The target is a MULE transposase domain-containing protein from Triticeae.

Target sequence: RQRELAYGQAGSMLKYFQDKIAENPSYQYALQLDCEENISNIFWADAKMVIDYAHFGDVVTFDTAFGTNKEYRPFGVFVGLNQFRETVIFGAALMFDETFASFQWLFKAFLAAHNGKQPRAIFTDQDTAMGNAVGETFS

Starting binder: GINFYKVLPKLFERLQEFMDENGLDREESLIALKDFVKNFQKALDEFNKDDDDDDDDDDDEAEEKFIERFDEMMEKEIQKIVELREEAEQ

The two are predicted to dock like this:
């Protein structure tokens, strides 16, 4: 008898991540739920992203992108460059909001996914909450 | 219905493949990522306007059709970025 997954969107998403890990154990994710078990913050890094970060993660740029509709959650991507100056991706996230708490959660999830390896430099937009979270999370 | 939280990483995986195949530099990649988010949010708006389905189990057929259409749109947008690069190099 299998234990029943959490119902709704959170349960379906956990199953997706578990399936990805079964396909490749290097797959990384982190999921934060609120007190009602609704999805709050999501982070993922597939096996290629983990490999690329090990090779090219000395300089990281983190950027958030969102469309014209302010009611939608911020989408963030950690990127770098390979030896050919082509973009490589180190992780992606759908954030609940752009607060210090959400950035702090995200940057901790990013480091955990990459075995605690700190970048030598991390570049971000001018955002006070993001800047504070970077300072708290990265030495 | 469509579980957009689950669909998002799937769409992003295909976007990453398109970007890798075309060797996008930083500026081109920012354009592609912004287009990706804009198109994803536009799809959410269209879903919310005409959808009478509130919260049912995942609809795998609807998700597959949405992913296919979204991936086709993103592939075309990335090809436009590549075409602009090639024109600038002439």
């Amino acid at each position: 008898r299998q234990r029943e997954l959490a119902y709704g969107q959170a349960g379906s998403m956990l199953k997706y991540f578990q399936d990805k890990i079964a396909e490749n154990p290097s797959y990384q994710y982190a999921l934060q739920l609120d007190c009602e078990e609704n999805i709050s913050n999501i982070f993922w890094a597939d096996a290629k992203m983990v490999i690329d970060y090990a090779h090219f993660g000395d300089v990281v740029t983190f950027d958030t992108a969102f469309g014209t509709n302010k009611e939608y959650r911020p989408f963030g991507v950690f990127v770098g460059l390979n030896q050919f100056r082509e973009t490589v991706i180190f992780g992606a996230a759908l954030m609940f909001d752009e607060t210090f708490a959400s950035f702090q959660w995200l940057f901790k999830a990013f480091l955990a996914a990459h075995n605690g390896k700190q970048p030598r430099a991390i570049f971000t937009d001018q955002d006070t909450a993001m800047g504070n979270a970077v300072g708290e999370t990265f030495s | 219905g469509i579980n957009f939280y689950k669909v998002l990483p799937k769409l992003f995986e295909r976007l990453q493949e398109f970007m890798d195949e075309n060797g996008l530099d930083r500026e081109e990649s920012l354009i592609a990522l912004k287009d990706f988010v804009k198109n994803f949010q536009k799809a959410l708006d269209e879903f919310n306007k005409d959808d009478d389905d509130d919260d049912d189990d995942d609809d795998d057929e609807a998700e597959e059709k949405f992913i296919e259409r979204f991936d086709e749109m993103m592939e075309k947008e990335i090809q436009k970025i590549v075409e602009l690069r090639e024109e600038a190099e002439q």

All structures and binding outcomes here are computed predictions, and none has been measured.

## Variant 1

The combination of p.Gln16Glu, p.Leu24Phe and p.Arg26Leu is predicted to be strongly unfavorable compared with the starting binder, our reference. Originally, binder Gln16 rests on target Ile89, binder Arg26 meets target Leu81, and binder Leu24 grazes target Glu86 and Thr87. The variant cannot be placed reliably on the target, so contacts cannot explain the drop.

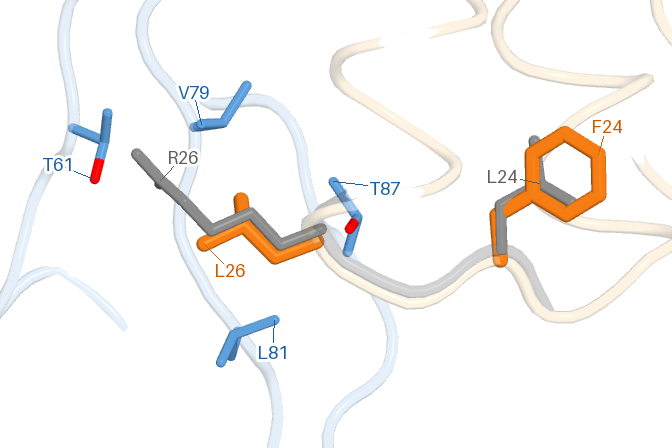
Substitutions p.Arg26Leu and p.Leu24Phe, with old side chains gray, new ones orange, and target Val79, Leu81 and Thr87 blue. These views use one predicted model apiece and draw its polar contacts as dashes; the text follows the consensus of the predictions, so the two can differ.

## Variant 2

Together, p.Tyr5Glu and p.Leu24Phe likely make a much looser binder. In the binder's first helix, Tyr5 lies against target Gln9, Met13, Ile39, Ile42, Arg73 and Leu94. Glutamate trades a hydrogen bond to target Arg73 for a salt bridge, but packs only against the isoleucines. Binder position 24 stays peripheral. A charge may suit this largely greasy patch poorly.

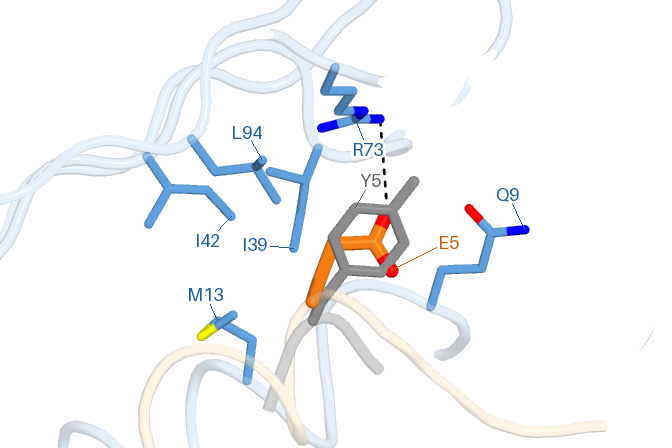
Substitution p.Tyr5Glu with target Ile39, Ile42 and Arg73.

## Variant 3

Swapped into the reference, p.Tyr5Val, p.Val37Ile and p.Leu44Phe sharply impair predicted binding. Binder Val5 no longer reaches target Gln9, Met13 or Arg73. In the binder's second helix, Ile37 keeps valine's partners, target Phe66 and Phe75, while position 44 makes no lasting contact. Hydrophobicity alone seems insufficient at position 5.

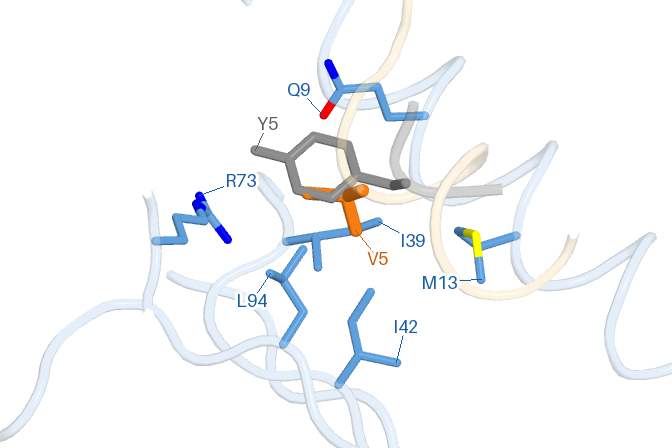
Substitution p.Tyr5Val with target Met13, Ile39, Ile42 and Leu94.

## Variant 4

For p.Lys10Trp, p.Glu13Asp and p.Lys38Leu, the computed call is strongly unfavorable. Binder Glu13 forms a salt bridge with target Lys20, whereas the shorter aspartate sits near the like-charged target Asp46. That repulsion may outweigh any benefit from binder Trp10, which stays on target Tyr16, or binder Leu38, which newly meets target Gly67.

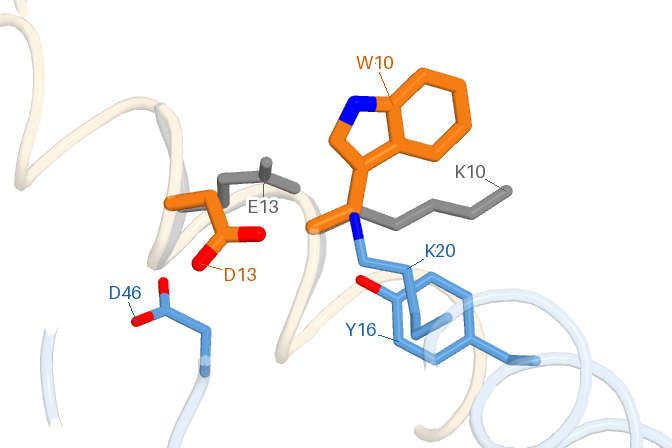
Substitutions p.Glu13Asp and p.Lys10Trp with target Tyr16, Lys20 and Asp46.

## Variant 5

With p.Lys6Met, p.Met19Gly and p.Ser29Lys, the binder is expected to be looser. Binder Met6 leaves target Ser12 and Tyr16 for Met13, binder Lys29 loses serine's hydrogen bond to target Thr87, and the binder shifts. Position 19 has no stable target contact, but glycine there could weaken the helix.

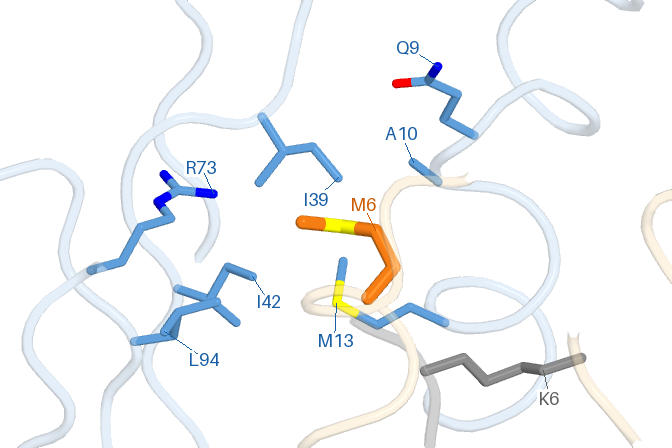
Substitution p.Lys6Met with target Gln9, Ala10 and Met13.

## Variant 6

Introducing p.Arg26Leu and p.Asp58Ser greatly weakens modelled binding. Binder residue 26 moves from target Leu81 to Val79, and its backbone gains a hydrogen bond to target Thr87. Binder loop position 58 has no consistent partner before or after. These contacts do not explain the loss.

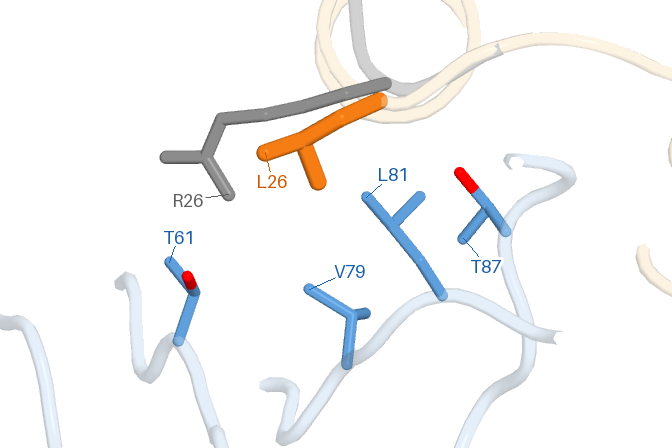
Substitution p.Arg26Leu with target Val79, Leu81 and Thr87.

## Variant 7

The predicted effect of p.Val37Tyr with p.Gln41Asn is roughly neutral. Binder Tyr37 keeps target Phe66 and Phe75, adds Gly67, Tyr72 and Leu94, and hydrogen-bonds to the target's Arg73 backbone. Binder Asn41 remains on target Tyr72. The broader contact brings no clear gain, and the starting binder remains the reference.

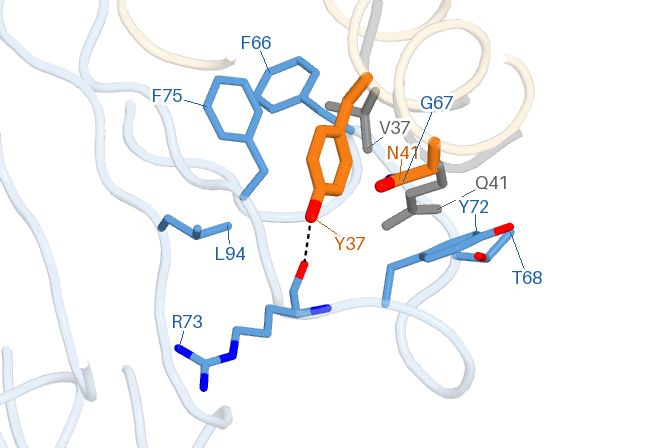
Substitutions p.Val37Tyr and p.Gln41Asn with target Phe66, Tyr72, Arg73 and Phe75.

## Variant 8

Pairing p.Leu24Phe with p.Gln41Lys is predicted to make a far looser binder. Binder Gln41 normally leans on target Tyr72, but the variant yields no trustworthy arrangement to compare. Every variant containing p.Leu24Phe has fared badly, although none tests it alone.

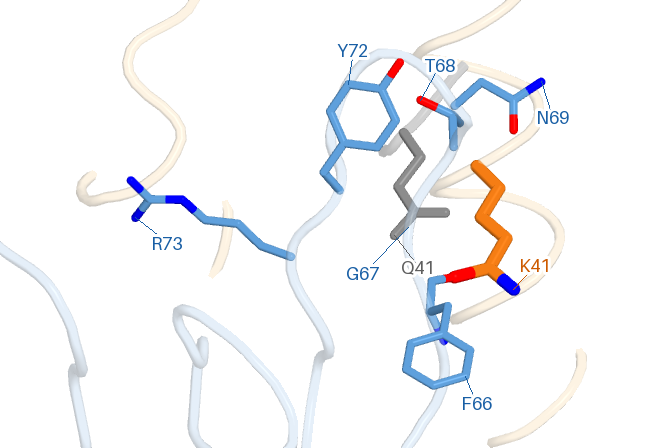
Substitution p.Gln41Lys with target Asn69, Tyr72 and Arg73.

## Variant 9

Placed in the reference, p.Lys6Asn, p.Phe12Leu and p.Ser29Val severely impair computed binding. Binder Phe12 fills a hydrophobic site made of target Trp44, Met49, Phe75, Val77, Ile89 and Ala92, of which leucine retains only Trp44. Underfilling this site is a plausible cause, though binder positions 6 and 29 also lose their hydrogen bonds to target Ser12 and Thr87.

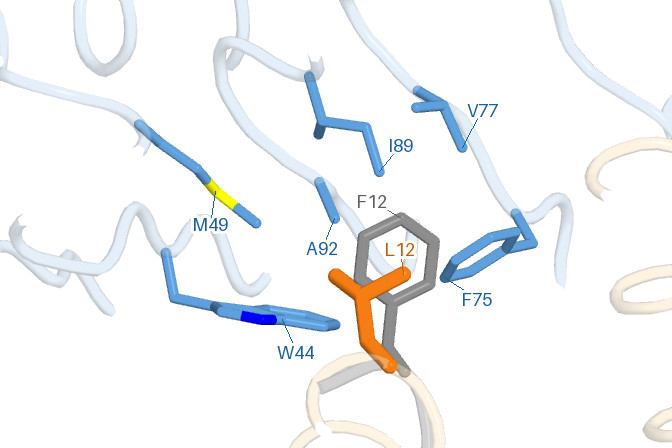
Substitution p.Phe12Leu with target Trp44, Met49, Phe75 and Ile89.

## Variant 10

The prediction for p.Tyr5His with p.Gln41Tyr is unfavorable. Binder His5 hydrogen-bonds to target Gln9 and keeps Met13, Ile39 and Ile42, but loses Arg73 and Leu94. Binder Tyr41 stays on target Tyr72 and adds a hydrogen bond to the target's Arg73 backbone. That apparently cannot offset a smaller, more polar ring at position 5.

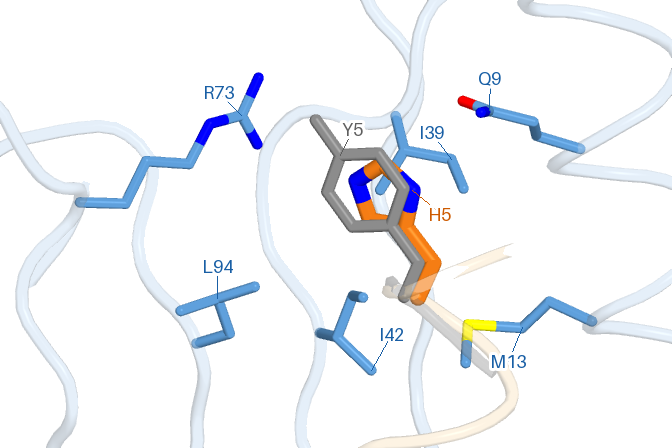
Substitution p.Tyr5His with target Gln9, Met13, Ile39 and Ile42.

## Variant 11

Together, p.Tyr5Phe, p.Pro9Ile and p.Arg26Leu are predicted to make a tighter binder. Binder Phe5 preserves all of tyrosine's packing without the hydrogen bond to target Arg73, suggesting that the ring matters more than the hydroxyl. Binder Ile9 keeps target Tyr16 and Trp44 and exchanges Met13 for Phe17. It may fit these aromatics better than proline while also steadying the helix.

Binder Leu26 gives up target Leu81 and again bonds through its backbone to target Thr87. Given variant 6, the first-helix changes are the likelier source of the gain, though none is isolated. All three substitutions enter the new reference.

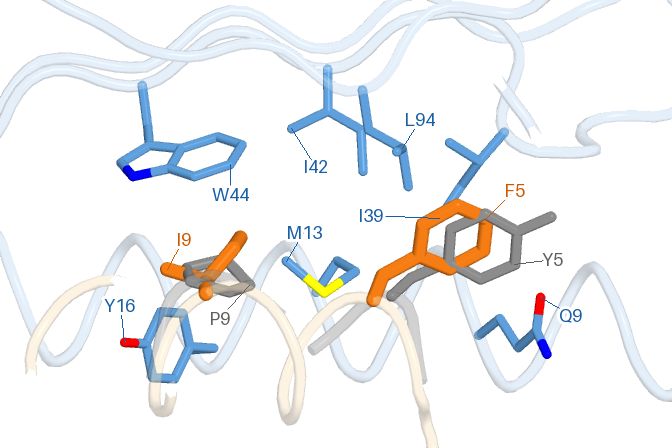
Substitutions p.Tyr5Phe and p.Pro9Ile with target Met13, Tyr16, Trp44 and Leu94.

## Variant 12

Adding p.Lys34Trp and p.Lys38Leu greatly reduces predicted binding. In the reference, binder Lys34 touches target Phe66 and binder Lys38 has no regular partner. The variant docks differently, with its tryptophan on target Phe17, Tyr27 and Trp44 and its leucine on target Tyr27 and Asp46. The new greasy patch may compete with the original binding face.

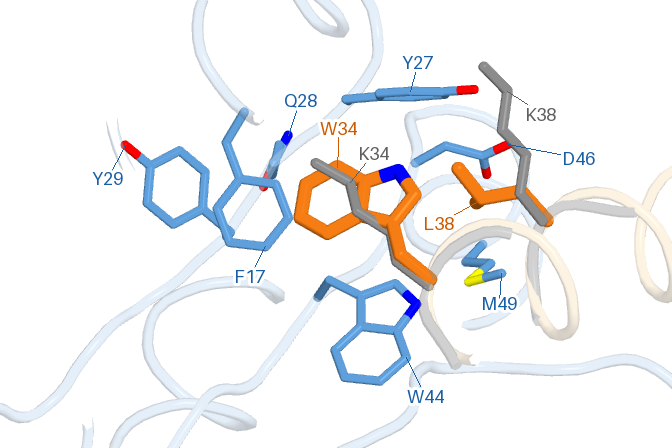
Substitutions p.Lys34Trp and p.Lys38Leu, with the old binder overlaid on the new pose, beside target Phe17, Tyr27, Trp44 and Asp46.

## Variant 13

For p.Lys38Ile with p.Asp45Tyr, the computed call is about neutral. Binder Asp45 touches and hydrogen-bonds to target Tyr72, which its replacement only brushes. Binder Ile38 just reaches target Phe66. Neither larger hydrophobic surface finds much to hold, and the reference stands.

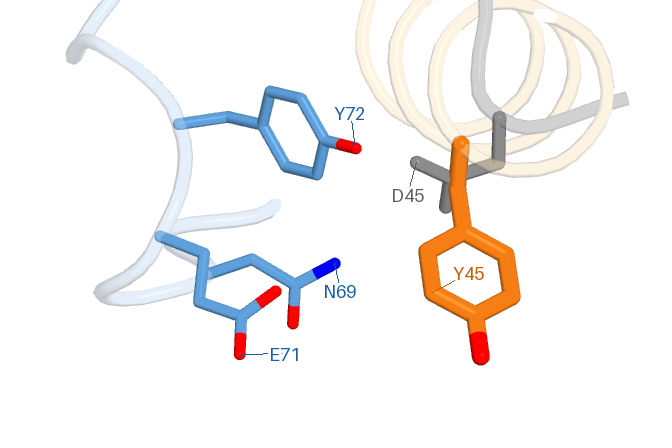
Substitution p.Asp45Tyr with target Asn69, Glu71 and Tyr72.

## Variant 14

With p.Glu13Ala and p.Val37Tyr, the binder is expected to be tighter. Binder Ala13 gives up a hydrogen bond to target Tyr16 and the salt bridge to target Lys20. Where valine met target Phe66 and Phe75, binder Tyr37 spans target Ala65, Arg73, Phe75 and Leu94 and hydrogen-bonds to the Arg73 backbone. Binder Phe4 and Phe36 also gain packing.

Tyrosine's reach may help, as may alanine's preference for helices. Since p.Val37Tyr was part of a neutral pair in variant 7, the credit stays with the combination. Both substitutions join the reference.

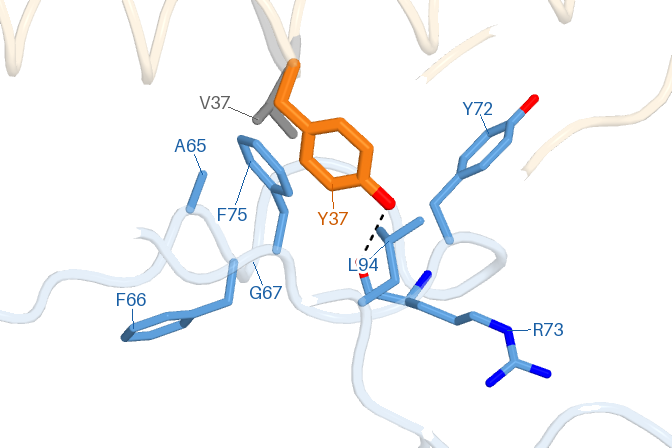
Substitution p.Val37Tyr with target Ala65, Arg73, Phe75 and Leu94.

## Variant 15

Swapping in p.Gln16Arg, p.Leu33Ile and p.Lys34Arg leaves predicted binding essentially unchanged. Binder Arg16 and Arg34 form salt bridges with target Asp46 and Asp63, respectively, and binder Ile33 reaches target Phe75 as well as Val77. However, binder Phe12 loses target Trp44. That loss, or the cost of stripping water from charges, may cancel the gains. The substitutions are not kept.

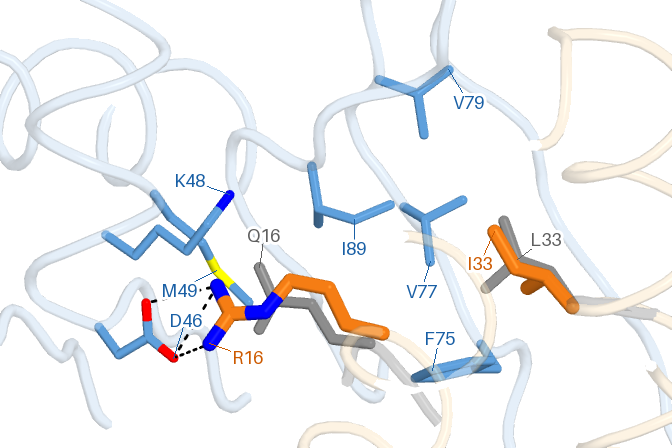
Substitutions p.Gln16Arg and p.Leu33Ile with target Asp46, Phe75, Val77 and Ile89.

## Variant 16

The modelled effect of p.Asn3Leu, p.Leu8Ala and p.Gly23Gln is unfavorable. Binder Leu8 nestles against target Trp44, Phe75 and Leu94, while alanine scarcely reaches the last of these. Binder Leu3 touches target Gln9 but lacks asparagine's hydrogen bond to target Ser12. Closer contact between binder Gln23 and target Glu86 seems too little compensation.

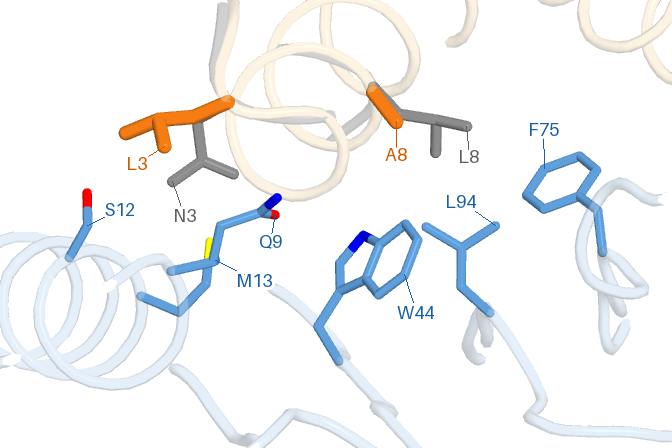
Substitutions p.Leu8Ala and p.Asn3Leu with target Ser12, Trp44, Phe75 and Leu94.

## Variant 17

Together, p.Lys10Arg and p.Gln41Tyr are predicted to make the binder neither clearly tighter nor looser. The positions keep their respective target partners, Tyr16 and Tyr72, while binder Phe4, Leu8 and Leu44 lose some packing. The larger side chains find no new partners, and the reference stays.

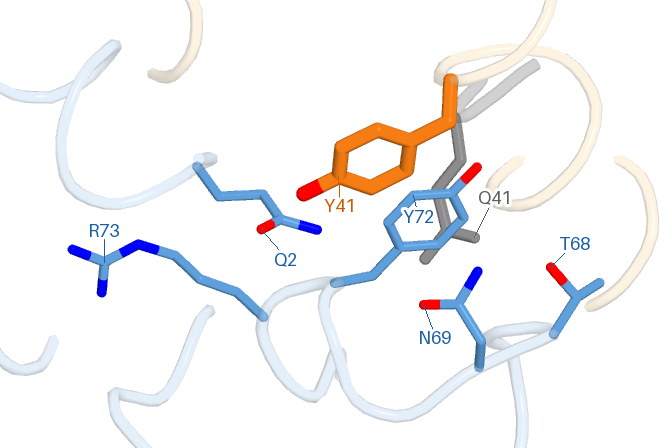
Substitution p.Gln41Tyr with target Asn69, Tyr72 and Arg73.

## What this target wants

The best design overall is variant 14, which is predicted to bind better than the start. It carries p.Tyr5Phe, p.Pro9Ile, p.Glu13Ala, p.Arg26Leu and p.Val37Tyr.

Final binder: GINFFKVLIKLFARLQEFMDENGLDLEESLIALKDFYKNFQKALDEFNKDDDDDDDDDDDEAEEKFIERFDEMMEKEIQKIVELREEAEQ

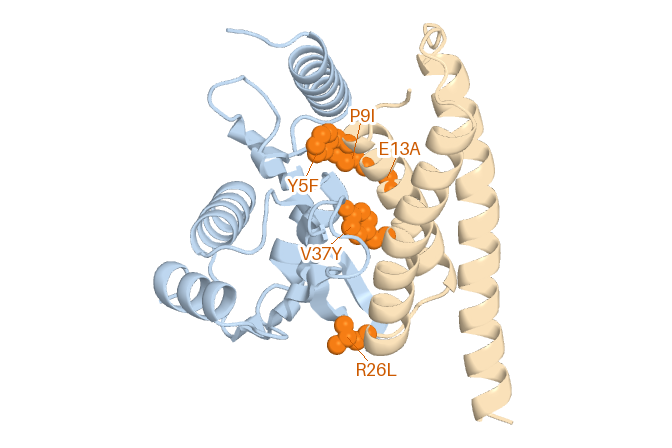
The final complex, with the target pale blue, the binder pale orange and the side chains that differ from the start as orange spheres.

The predictions favor a large hydrophobic face on the binder's first helix. That means phenylalanine or tyrosine at position 5, covering the target patch around Met13, Ile39, Ile42 and Leu94. It also means leucine at 8, isoleucine at 9 and phenylalanine at 12, gathered around target Trp44.

On the second helix, they favor tyrosine at 37, reaching target Phe75 and the Arg73 backbone, when paired with alanine at binder position 13. Hydrogen bonds line the edges: binder Asn3 meets target Ser12, while binder Ser29 and the backbone of residues 24 to 26 meet target Thr87. Extra salt bridges bring no clear benefit.

The predictions disfavor variants that shrink binder positions 5, 8 or 12, put an acid beside target Asp46, or make binder positions 34 and 38 greasy together. Phenylalanine at 24 and glycine within the first helix are also suspect. Because every variant combines substitutions, each of these single-position preferences remains an inference.